# Fitting a helical minibinder to a peroxiredoxin

How can a small helical protein grip a surface that mixes charged, polar and greasy groups? This site, on a thioredoxin-dependent peroxiredoxin from Gammaproteobacteria, sets arginines, lysines and glutamines beside prolines and a loop tyrosine, and a binder must make up for the water it strips from them. Structures and outcomes here are all computed, so every verdict on binding is a prediction, not a measurement.

The target: MEKLPEFDVAMTPDTRLSHDQVIGHRSIFYFYPKDSTPGCTREGRDFAAVHGELQRRGVQIYGVSRDSLKSHLNFQQKQELPFPLLSDPDETLCNAFGVIGEKNMYGRKVRGVIRSTFLFEHDGKLLREWRQVKVPGHVDAVIAALDELPDAAA

The 78-residue starting binder: SEEEEDEEARFILEQILEDMRENMVLFRQFLRYVRNGKLTPRQAADEYRAHMREFRRLFRAMRNFQREQAQRAYRRNQ

Here is the predicted structure of the unmutated complex.
Amino acid sequence: MEKLPEFDVAMTPDTRLSHDQVIGHRSIFYFYPKDSTPGCTREGRDFAAVHGELQRRGVQIYGVSRDSLKSHLNFQQKQELPFPLLSDPDETLCNAFGVIGEKNMYGRKVRGVIRSTFLFEHDGKLLREWRQVKVPGHVDAVIAALDELPDAAA
Amino acid sequence: SEEEEDEEARFILEQILEDMRENMVLFRQFLRYVRNGKLTPRQAADEYRAHMREFRRLFRAMRNFQREQAQRAYRRNQ
Repeated sequence: MEKLPEFDVAMTPDTRLSHDQVIGHRSIFYFYPKDSTPGCTREGRDFAAVHGELQRRGVQIYGVSRDSLKSHLNFQQKQELPFPLLSDPDETLCNAFGVIGEKNMYGRKVRGVIRSTFLFEHDGKLLREWRQVKVPGHVDAVIAALDELPDAAA
Repeated sequence: SEEEEDEEARFILEQILEDMRENMVLFRQFLRYVRNGKLTPRQAADEYRAHMREFRRLFRAMRNFQREQAQRAYRRNQ
């Protein structure tokens, strides 16, 4: 994947997001397996903790999972996540980003979202990607990657 | 073969233990956030419950693994 894929998906609280609405700002899309699990809760809180810094840099952030919009609203409210969540129950967005994988989970094949993060330039060019993410330290690595890039406004 | 079965079992056990270790790492980070006042009481309660659900899931996975190993051992002695 070299650029932001085309998409149109449901977004919290009650609207939609299309790929053309993302153009104009640097953006982060982070994909996670399921609302309200420990890793996904911690990752969301970690991004929330740096959200002010992302806003200061003009970087938009979106969390993505296959959960319903209703589940996202509950998760967002309980964890006070200051950024929108994208609802992808039919996996259209996940497949466009290539983040669905098969995992051998305790002797069973399980198909689901592989934790991944993508950073895009204001024109939709892919700047960085992280696949098979481990949550501890991940958000710090994303911020460090932004520090390594030229300022978009400059 | 028995060797293939033993290799699969070892891999499954390692997966369960690794996921247990990961949840412990996240749980310790959570406790630090609570100590440092980074979470509201509601956020702390919700995150605690999420960790407990995950520990219960992993306990069930280990119990199922142990049952499967007992059944395998029984078959090998027939």

Each design makes one or two swaps in the incumbent, the best binder so far, and is compared with it.

## 1. Binder Ile16 and Leu39

Do p.Ile16Thr and p.Leu39Arg make a better, worse or equivalent binder? Far worse, the prediction says. In the incumbent, Ile16 on helix 1 rests against target Tyr106, and Leu39 in the loop grazes target Arg42 and Arg45. The variant has no reliable pose. Lost hydrophobic contact or repulsion between arginines could be responsible.

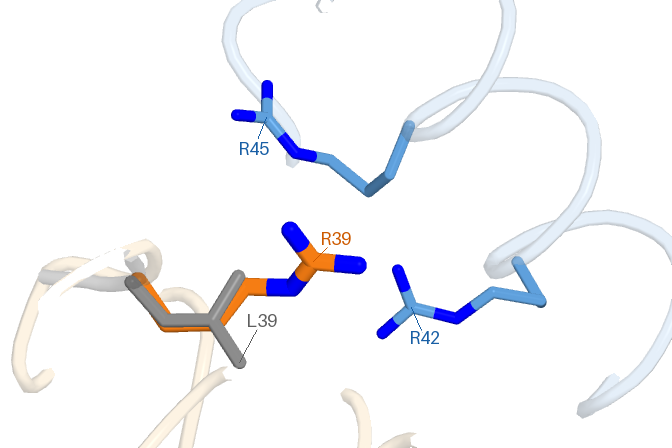
p.Leu39Arg laid onto the incumbent's pose, with the old side chain gray, the new one orange, and target Arg42 and Arg45 blue. Dashes in these pictures mark polar contacts in a single prediction; only those that persist from model to model count as bonds in the text.

## 2. Binder Glu47

Would I regret ordering p.Glu47Trp? Probably; predicted binding gets worse. Glu47, on helix 2, touches target Thr41 and forms a salt bridge with target Arg42. Tryptophan lies against the target's Thr41, Arg42, Arg45 and Gln79 and hydrogen-bonds to the last. Even with new hydrogen bonds elsewhere, broader contact seems a poor substitute for the charge.

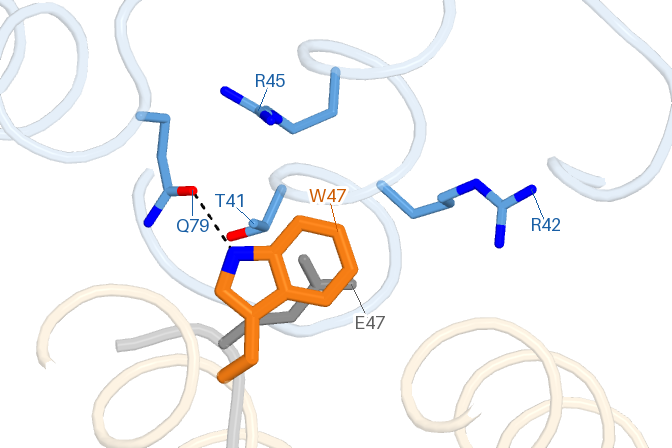
p.Glu47Trp with target Thr41, Arg42, Arg45 and Gln79.

## 3. Binder Phe30

Where does p.Phe30Trp belong: stronger, weaker or no change? Weaker, as modelled. Phe30, on helix 1, only brushes target Arg42, and with tryptophan the binder cannot be placed with confidence. The larger ring may not fit, but so faint a contact explains little.

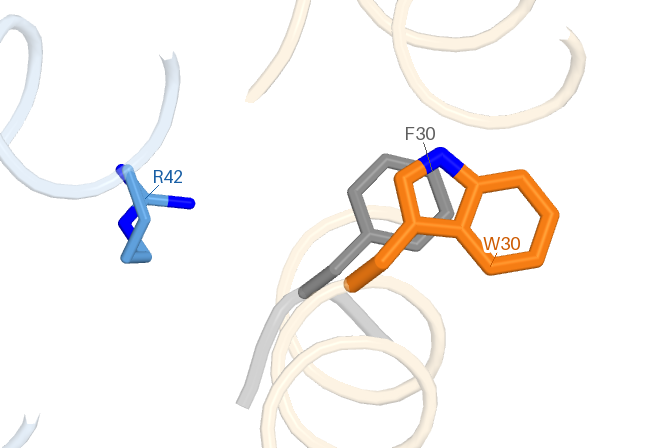
p.Phe30Trp with target Arg42.

## 4. Binder Ile16 and Ala50

Is the design with p.Ile16Val and p.Ala50Tyr better, worse or equivalent? It is predicted to be worse, and its pose is uncertain. Valine shortens the side chain that meets target Tyr106, while tyrosine adds a large ring where Ala50, on helix 2, sits against target Thr37 and Pro38. Either could spoil the fit.

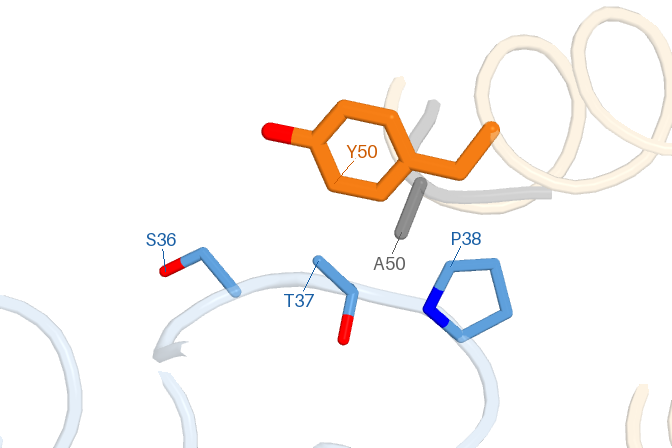
p.Ala50Tyr with target Ser36, Thr37 and Pro38.

## 5. Binder Glu47

Is p.Glu47Ser an order I'd regret? Probably; computed binding weakens, and no dependable pose emerges. Serine has neither the reach nor the charge to pair with target Arg42. With both a large and a small neutral replacement faring worse, the carboxylate looks like the important feature.

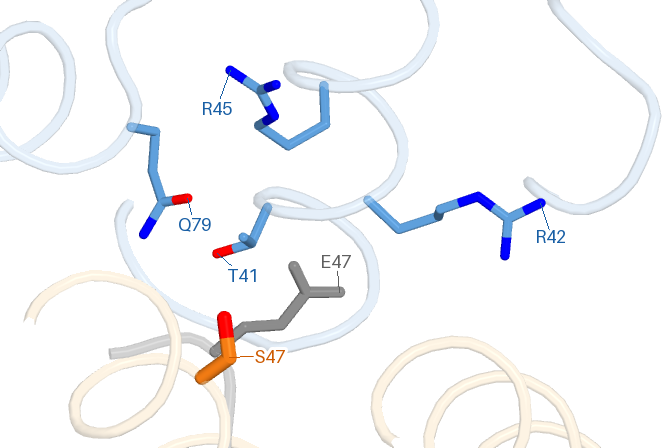
p.Glu47Ser with target Thr41, Arg42, Arg45 and Gln79.

## 6. Binder Leu26 and Tyr33

Which bin takes p.Leu26Phe with p.Tyr33Asp: stronger, weaker or no change? Stronger, by prediction. Both positions are on helix 1. Leu26 touches target Val135 and Pro136; phenylalanine keeps these and also reaches target Pro38, Gly39 and Arg42.

Tyr33 leans on target Arg42 and hydrogen-bonds to target Asp46, whereas aspartate forms salt bridges with target Arg42 and Arg45. Binder Glu47 shifts its own bridge from the first arginine to the second. Fuller packing and charge pairing may both help, and this design becomes the incumbent.

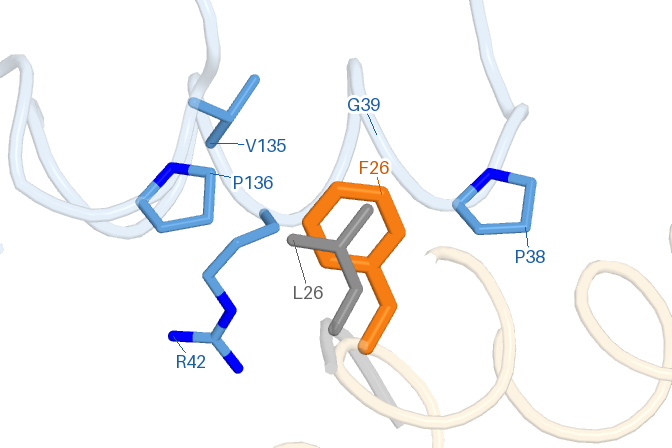
p.Leu26Phe with target Pro38, Gly39, Arg42, Val135 and Pro136.

## 7. Binder Asp33

Does p.Asp33Gln leave the binder better, worse or equivalent? Worse, in the model. Glutamine still reaches target Arg42 and Arg45, but neutral hydrogen bonds replace the salt bridges. Added contacts along helix 2 do not compensate, which suggests that negative charge matters here.

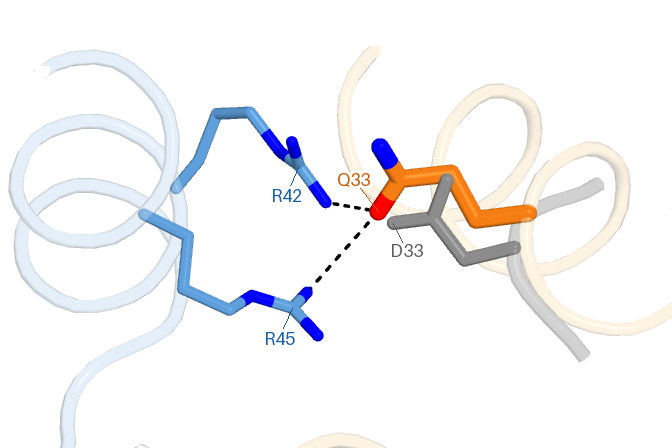
p.Asp33Gln with target Arg42 and Arg45.

## 8. Binder Asp46 and Glu47

Would I be sorry to order p.Asp46Asn with p.Glu47Lys? Very likely; predicted binding falls sharply, leaving no credible pose. The incumbent pairs Asp46 with target Lys78 and Glu47 with target Arg45. Removing both acids and facing the arginines with a lysine plausibly turns attraction into repulsion.

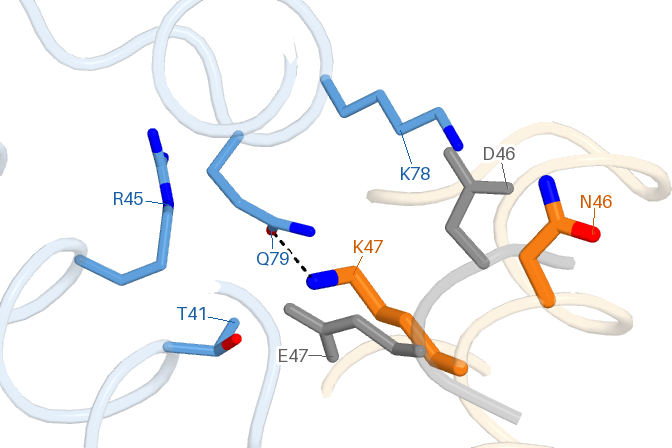
p.Glu47Lys and p.Asp46Asn with target Thr41, Arg45, Lys78 and Gln79.

## 9. Binder Gln29

How does p.Gln29Glu sort: stronger, weaker or no change? Essentially no change is predicted, so glutamine stays. On helix 1, simple contact with target Arg42 becomes a salt bridge. That arginine already pairs with binder Asp33, so another acid may add too little to repay the water it sheds.

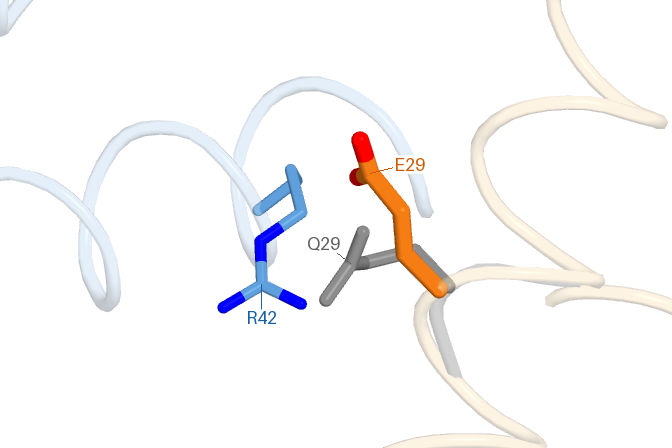
p.Gln29Glu with target Arg42.

## 10. Binder Thr40 and Asp46

Are p.Thr40Ser and p.Asp46Ser together better, worse or equivalent? Better, the model predicts. In the loop, Thr40 scarcely meets target Glu80, while serine hydrogen-bonds to it. Ser46 gives up the salt bridge to target Lys78 but still touches it, and hydrogen-bonds to target Gln79. Binder Gln43 also settles against target Gln79 and Glu80.

Smaller polar side chains may let this region sit closer, though neither swap can be credited alone. Both pass into the new incumbent.

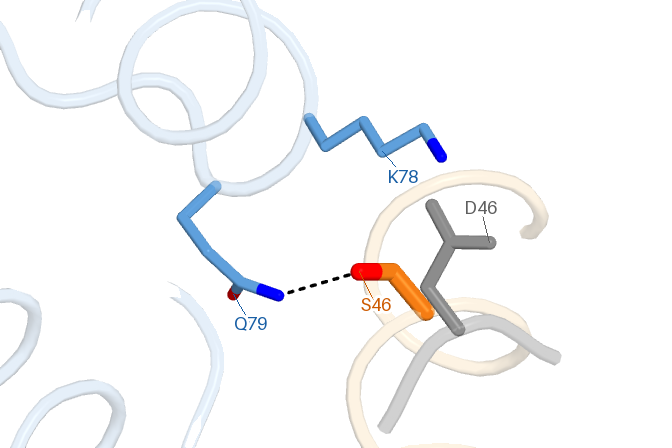
p.Asp46Ser with target Lys78 and Gln79.

## 11. Binder Gln43 and Arg53

Would ordering p.Gln43Ser with p.Arg53Pro be cause for regret? Very likely; modelled binding is much worse, with no trustworthy pose. In the incumbent, Gln43 hydrogen-bonds to the backbone of target Gln79, and Arg53 to that of target Ser36. Serine may fall short, and proline both removes a hydrogen-bonding side chain and risks kinking helix 2.

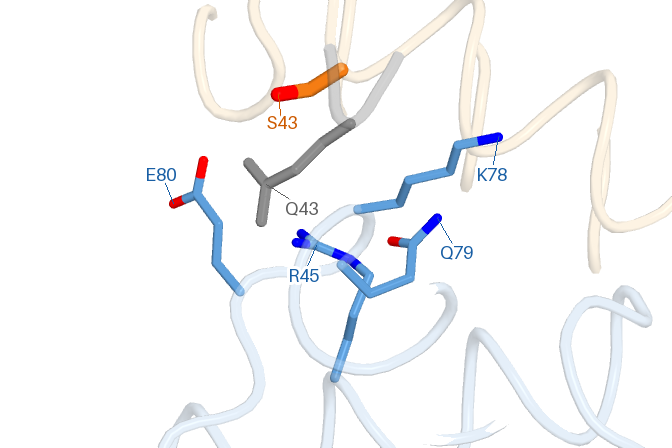
p.Gln43Ser laid onto the incumbent's pose, with target Arg45, Lys78, Gln79 and Glu80.

## 12. Binder Gln43 and Ala50

Do p.Gln43Arg and p.Ala50Phe go under stronger, weaker or no change? Much weaker, by prediction, and the binder's placement is unresolved. Arginine brings length and charge to Gln43's spot against target Gln79 and Glu80, and phenylalanine may crowd target Thr37 and Pro38. Their effects cannot be separated.

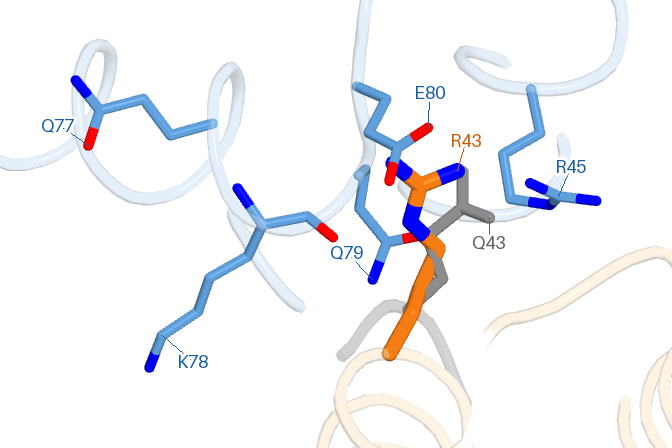
p.Gln43Arg laid onto the incumbent's pose, with target Arg45, Gln77, Lys78, Gln79 and Glu80.

## 13. Binder Ile16 and Gln43

Is a binder with p.Ile16Arg and p.Gln43Asn better, worse or equivalent? Far worse, as computed, with no convincing pose. Arginine puts charge into the hydrophobic contact with target Tyr106. Asparagine keeps the amide but, being one carbon shorter, may miss the backbone of target Gln79. Either loss could matter.

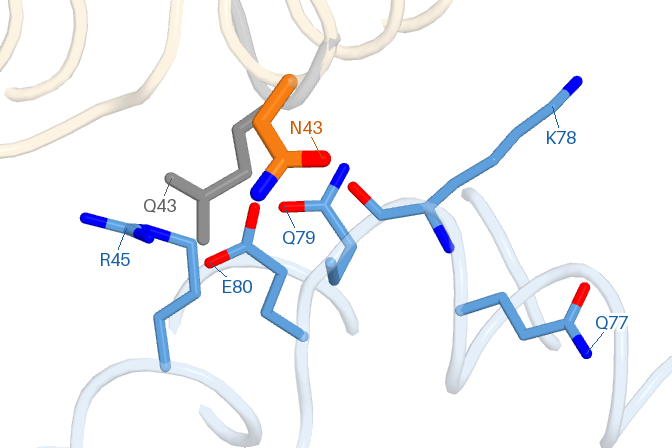
p.Gln43Asn laid onto the incumbent's pose, with target Arg45, Gln77, Lys78, Gln79 and Glu80.

## 14. Binder Arg42 and Ala50

Would I regret p.Arg42His with p.Ala50Met? Not really; predicted binding is about unchanged, and the incumbent stays. The binder's Arg42, on helix 2, lies against target Gln77 and Lys78, while histidine finds no lasting partner. Methionine extends alanine's contacts to target Ser36 and Thr41, so a flexible chain can fit there. Its gains may be offset by losses, including binder Ser40's hydrogen bond to target Glu80.

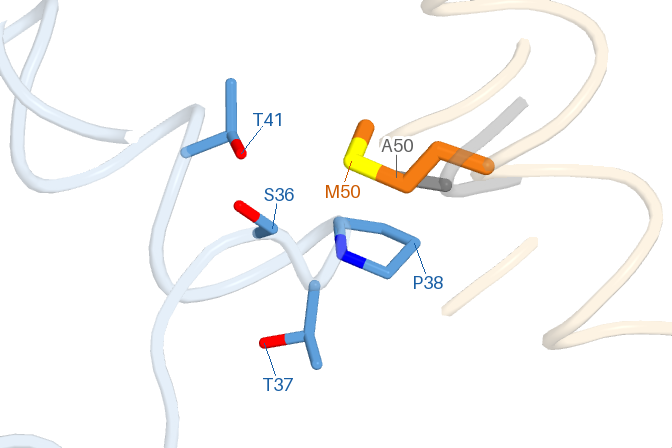
p.Ala50Met with target Ser36, Thr37, Pro38 and Thr41.

## 15. Binder Phe11 and Ala61

Which bin suits p.Phe11Leu with p.Ala61Leu: stronger, weaker or no change? No real change is predicted, and neither is kept. Leu11, on helix 1, loses phenylalanine's contact with target Asn104. Leu61, on helix 2, touches target Tyr106 as alanine does. These positions may be tolerant, or the effects may cancel.

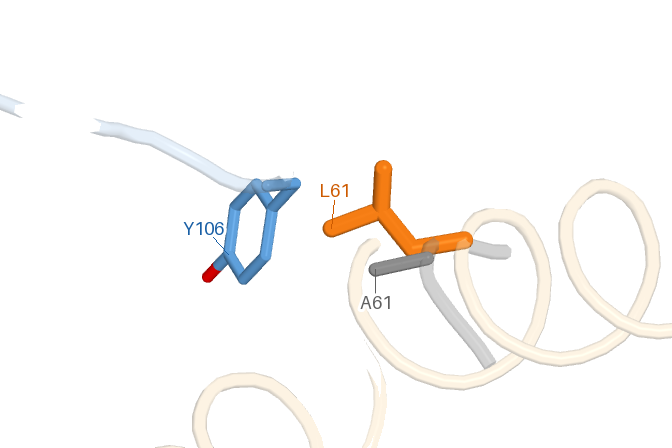
p.Ala61Leu with target Tyr106.

## 16. Binder Phe26

Does p.Phe26Ile give a better, worse or equivalent binder? A worse one, in the prediction. The ring spans target Pro38, Gly39, Arg42, Val135 and Pro136, but isoleucine reaches only the arginine. Binder Val25 picks up target Pro136, yet the compact, branched replacement apparently leaves too much of the patch uncovered.

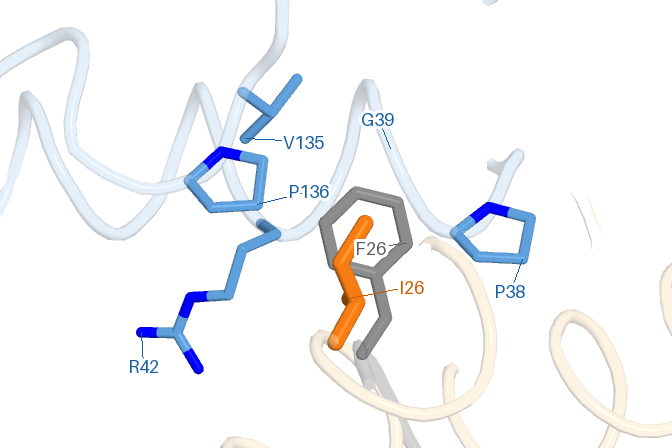
p.Phe26Ile with target Pro38, Gly39, Arg42, Val135 and Pro136.

## 17. Binder Asp33 and Arg49

Is p.Asp33Gln with p.Arg49Ile an order to regret? Very likely; computed binding drops steeply. Gln33 trades the salt bridges to target Arg42 and Arg45 for hydrogen bonding to the former alone. Ile49, on helix 2, removes a like charge near target Lys78 but makes no stable contact, and binder Arg53 loses its bond to target Ser36. The missing acid probably contributes, as in design 7, while isoleucine's share is unclear.

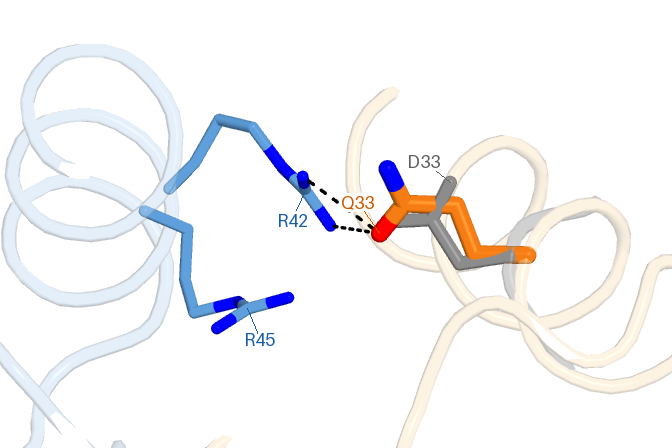
p.Asp33Gln with target Arg42 and Arg45.

## 18. Binder His51

Where does p.His51Ile fall: stronger, weaker or no change? Stronger, as modelled, making it the incumbent. Both side chains meet target Pro38 from helix 2, and binder Phe26 loses touch with target Pro136, so the contacts alone do not explain the gain. A fully nonpolar side chain may suit the proline ring better than polar histidine.

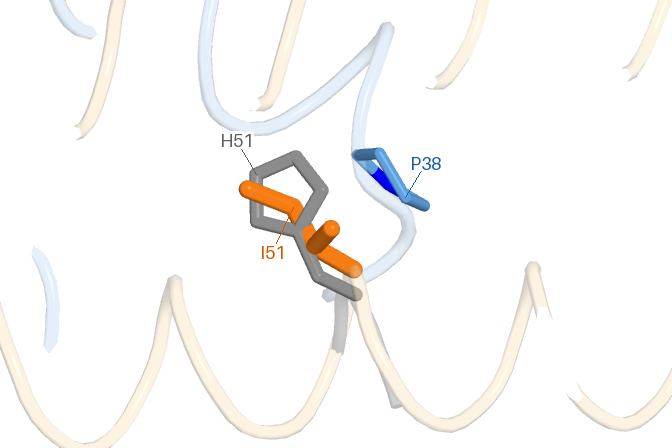
p.His51Ile with target Pro38.

## 19. Binder Phe26 and Gln43

Do p.Phe26Tyr and p.Gln43Lys make the binder better, worse or equivalent? Worse, by prediction. Tyrosine keeps phenylalanine's contacts but brings a hydroxyl to a largely nonpolar patch. Lysine gains a salt bridge to target Glu80 while losing the hydrogen bond to target Gln79's backbone, and binder Ser40 lets go of that glutamate. Either swap could carry the cost.

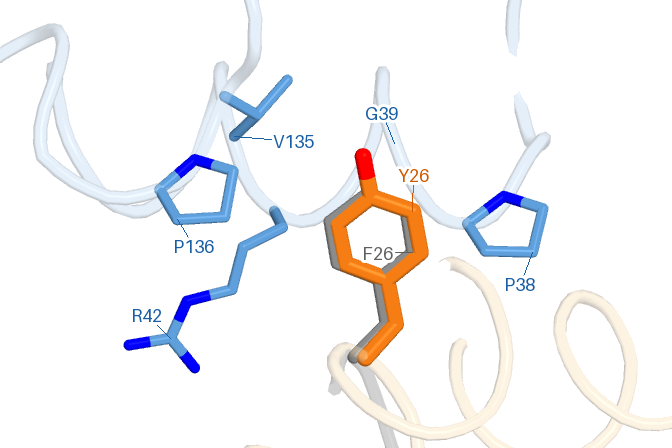
p.Phe26Tyr with target Pro38, Gly39, Arg42, Val135 and Pro136.

## What does this target want from a binder?

The best is design 18, which carries p.Leu26Phe, p.Tyr33Asp, p.Thr40Ser, p.Asp46Ser and p.His51Ile. It has a confidently modelled interface and is predicted to bind far better than the starting binder.

Its sequence: SEEEEDEEARFILEQILEDMRENMVFFRQFLRDVRNGKLSPRQAASEYRAIMREFRRLFRAMRNFQREQAQRAYRRNQ

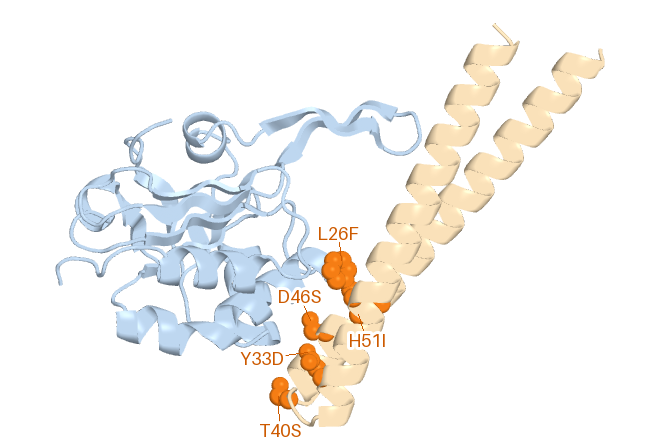
The final complex, with the target pale blue, the binder pale orange and side chains that differ from the start as orange spheres.

The predictions favor acids at binder positions 33 and 47, facing target Arg42 and Arg45. Around target Pro38 they favor nonpolar cover, with phenylalanine at binder position 26 and isoleucine at 51. Along target Lys78 to Glu80 they favor neutral hydrogen bonders: serines at binder positions 40 and 46, tested only together, and glutamine at 43.

Target Tyr106 is held by binder Ile12, Gln15, Ile16, Asp19, Arg57 and Ala61. Every design that replaces binder Ile16 or Gln43, or puts an aromatic ring at 50, is predicted to bind worse, though each also carries a second swap.

The predictions argue against neutralizing either key acid, shrinking Phe26 or enlarging Phe30, and suggest caution with proline in helix 2 or positive charge near the target's arginines. A new salt bridge does not guarantee a predicted gain, and neither does a larger contact surface.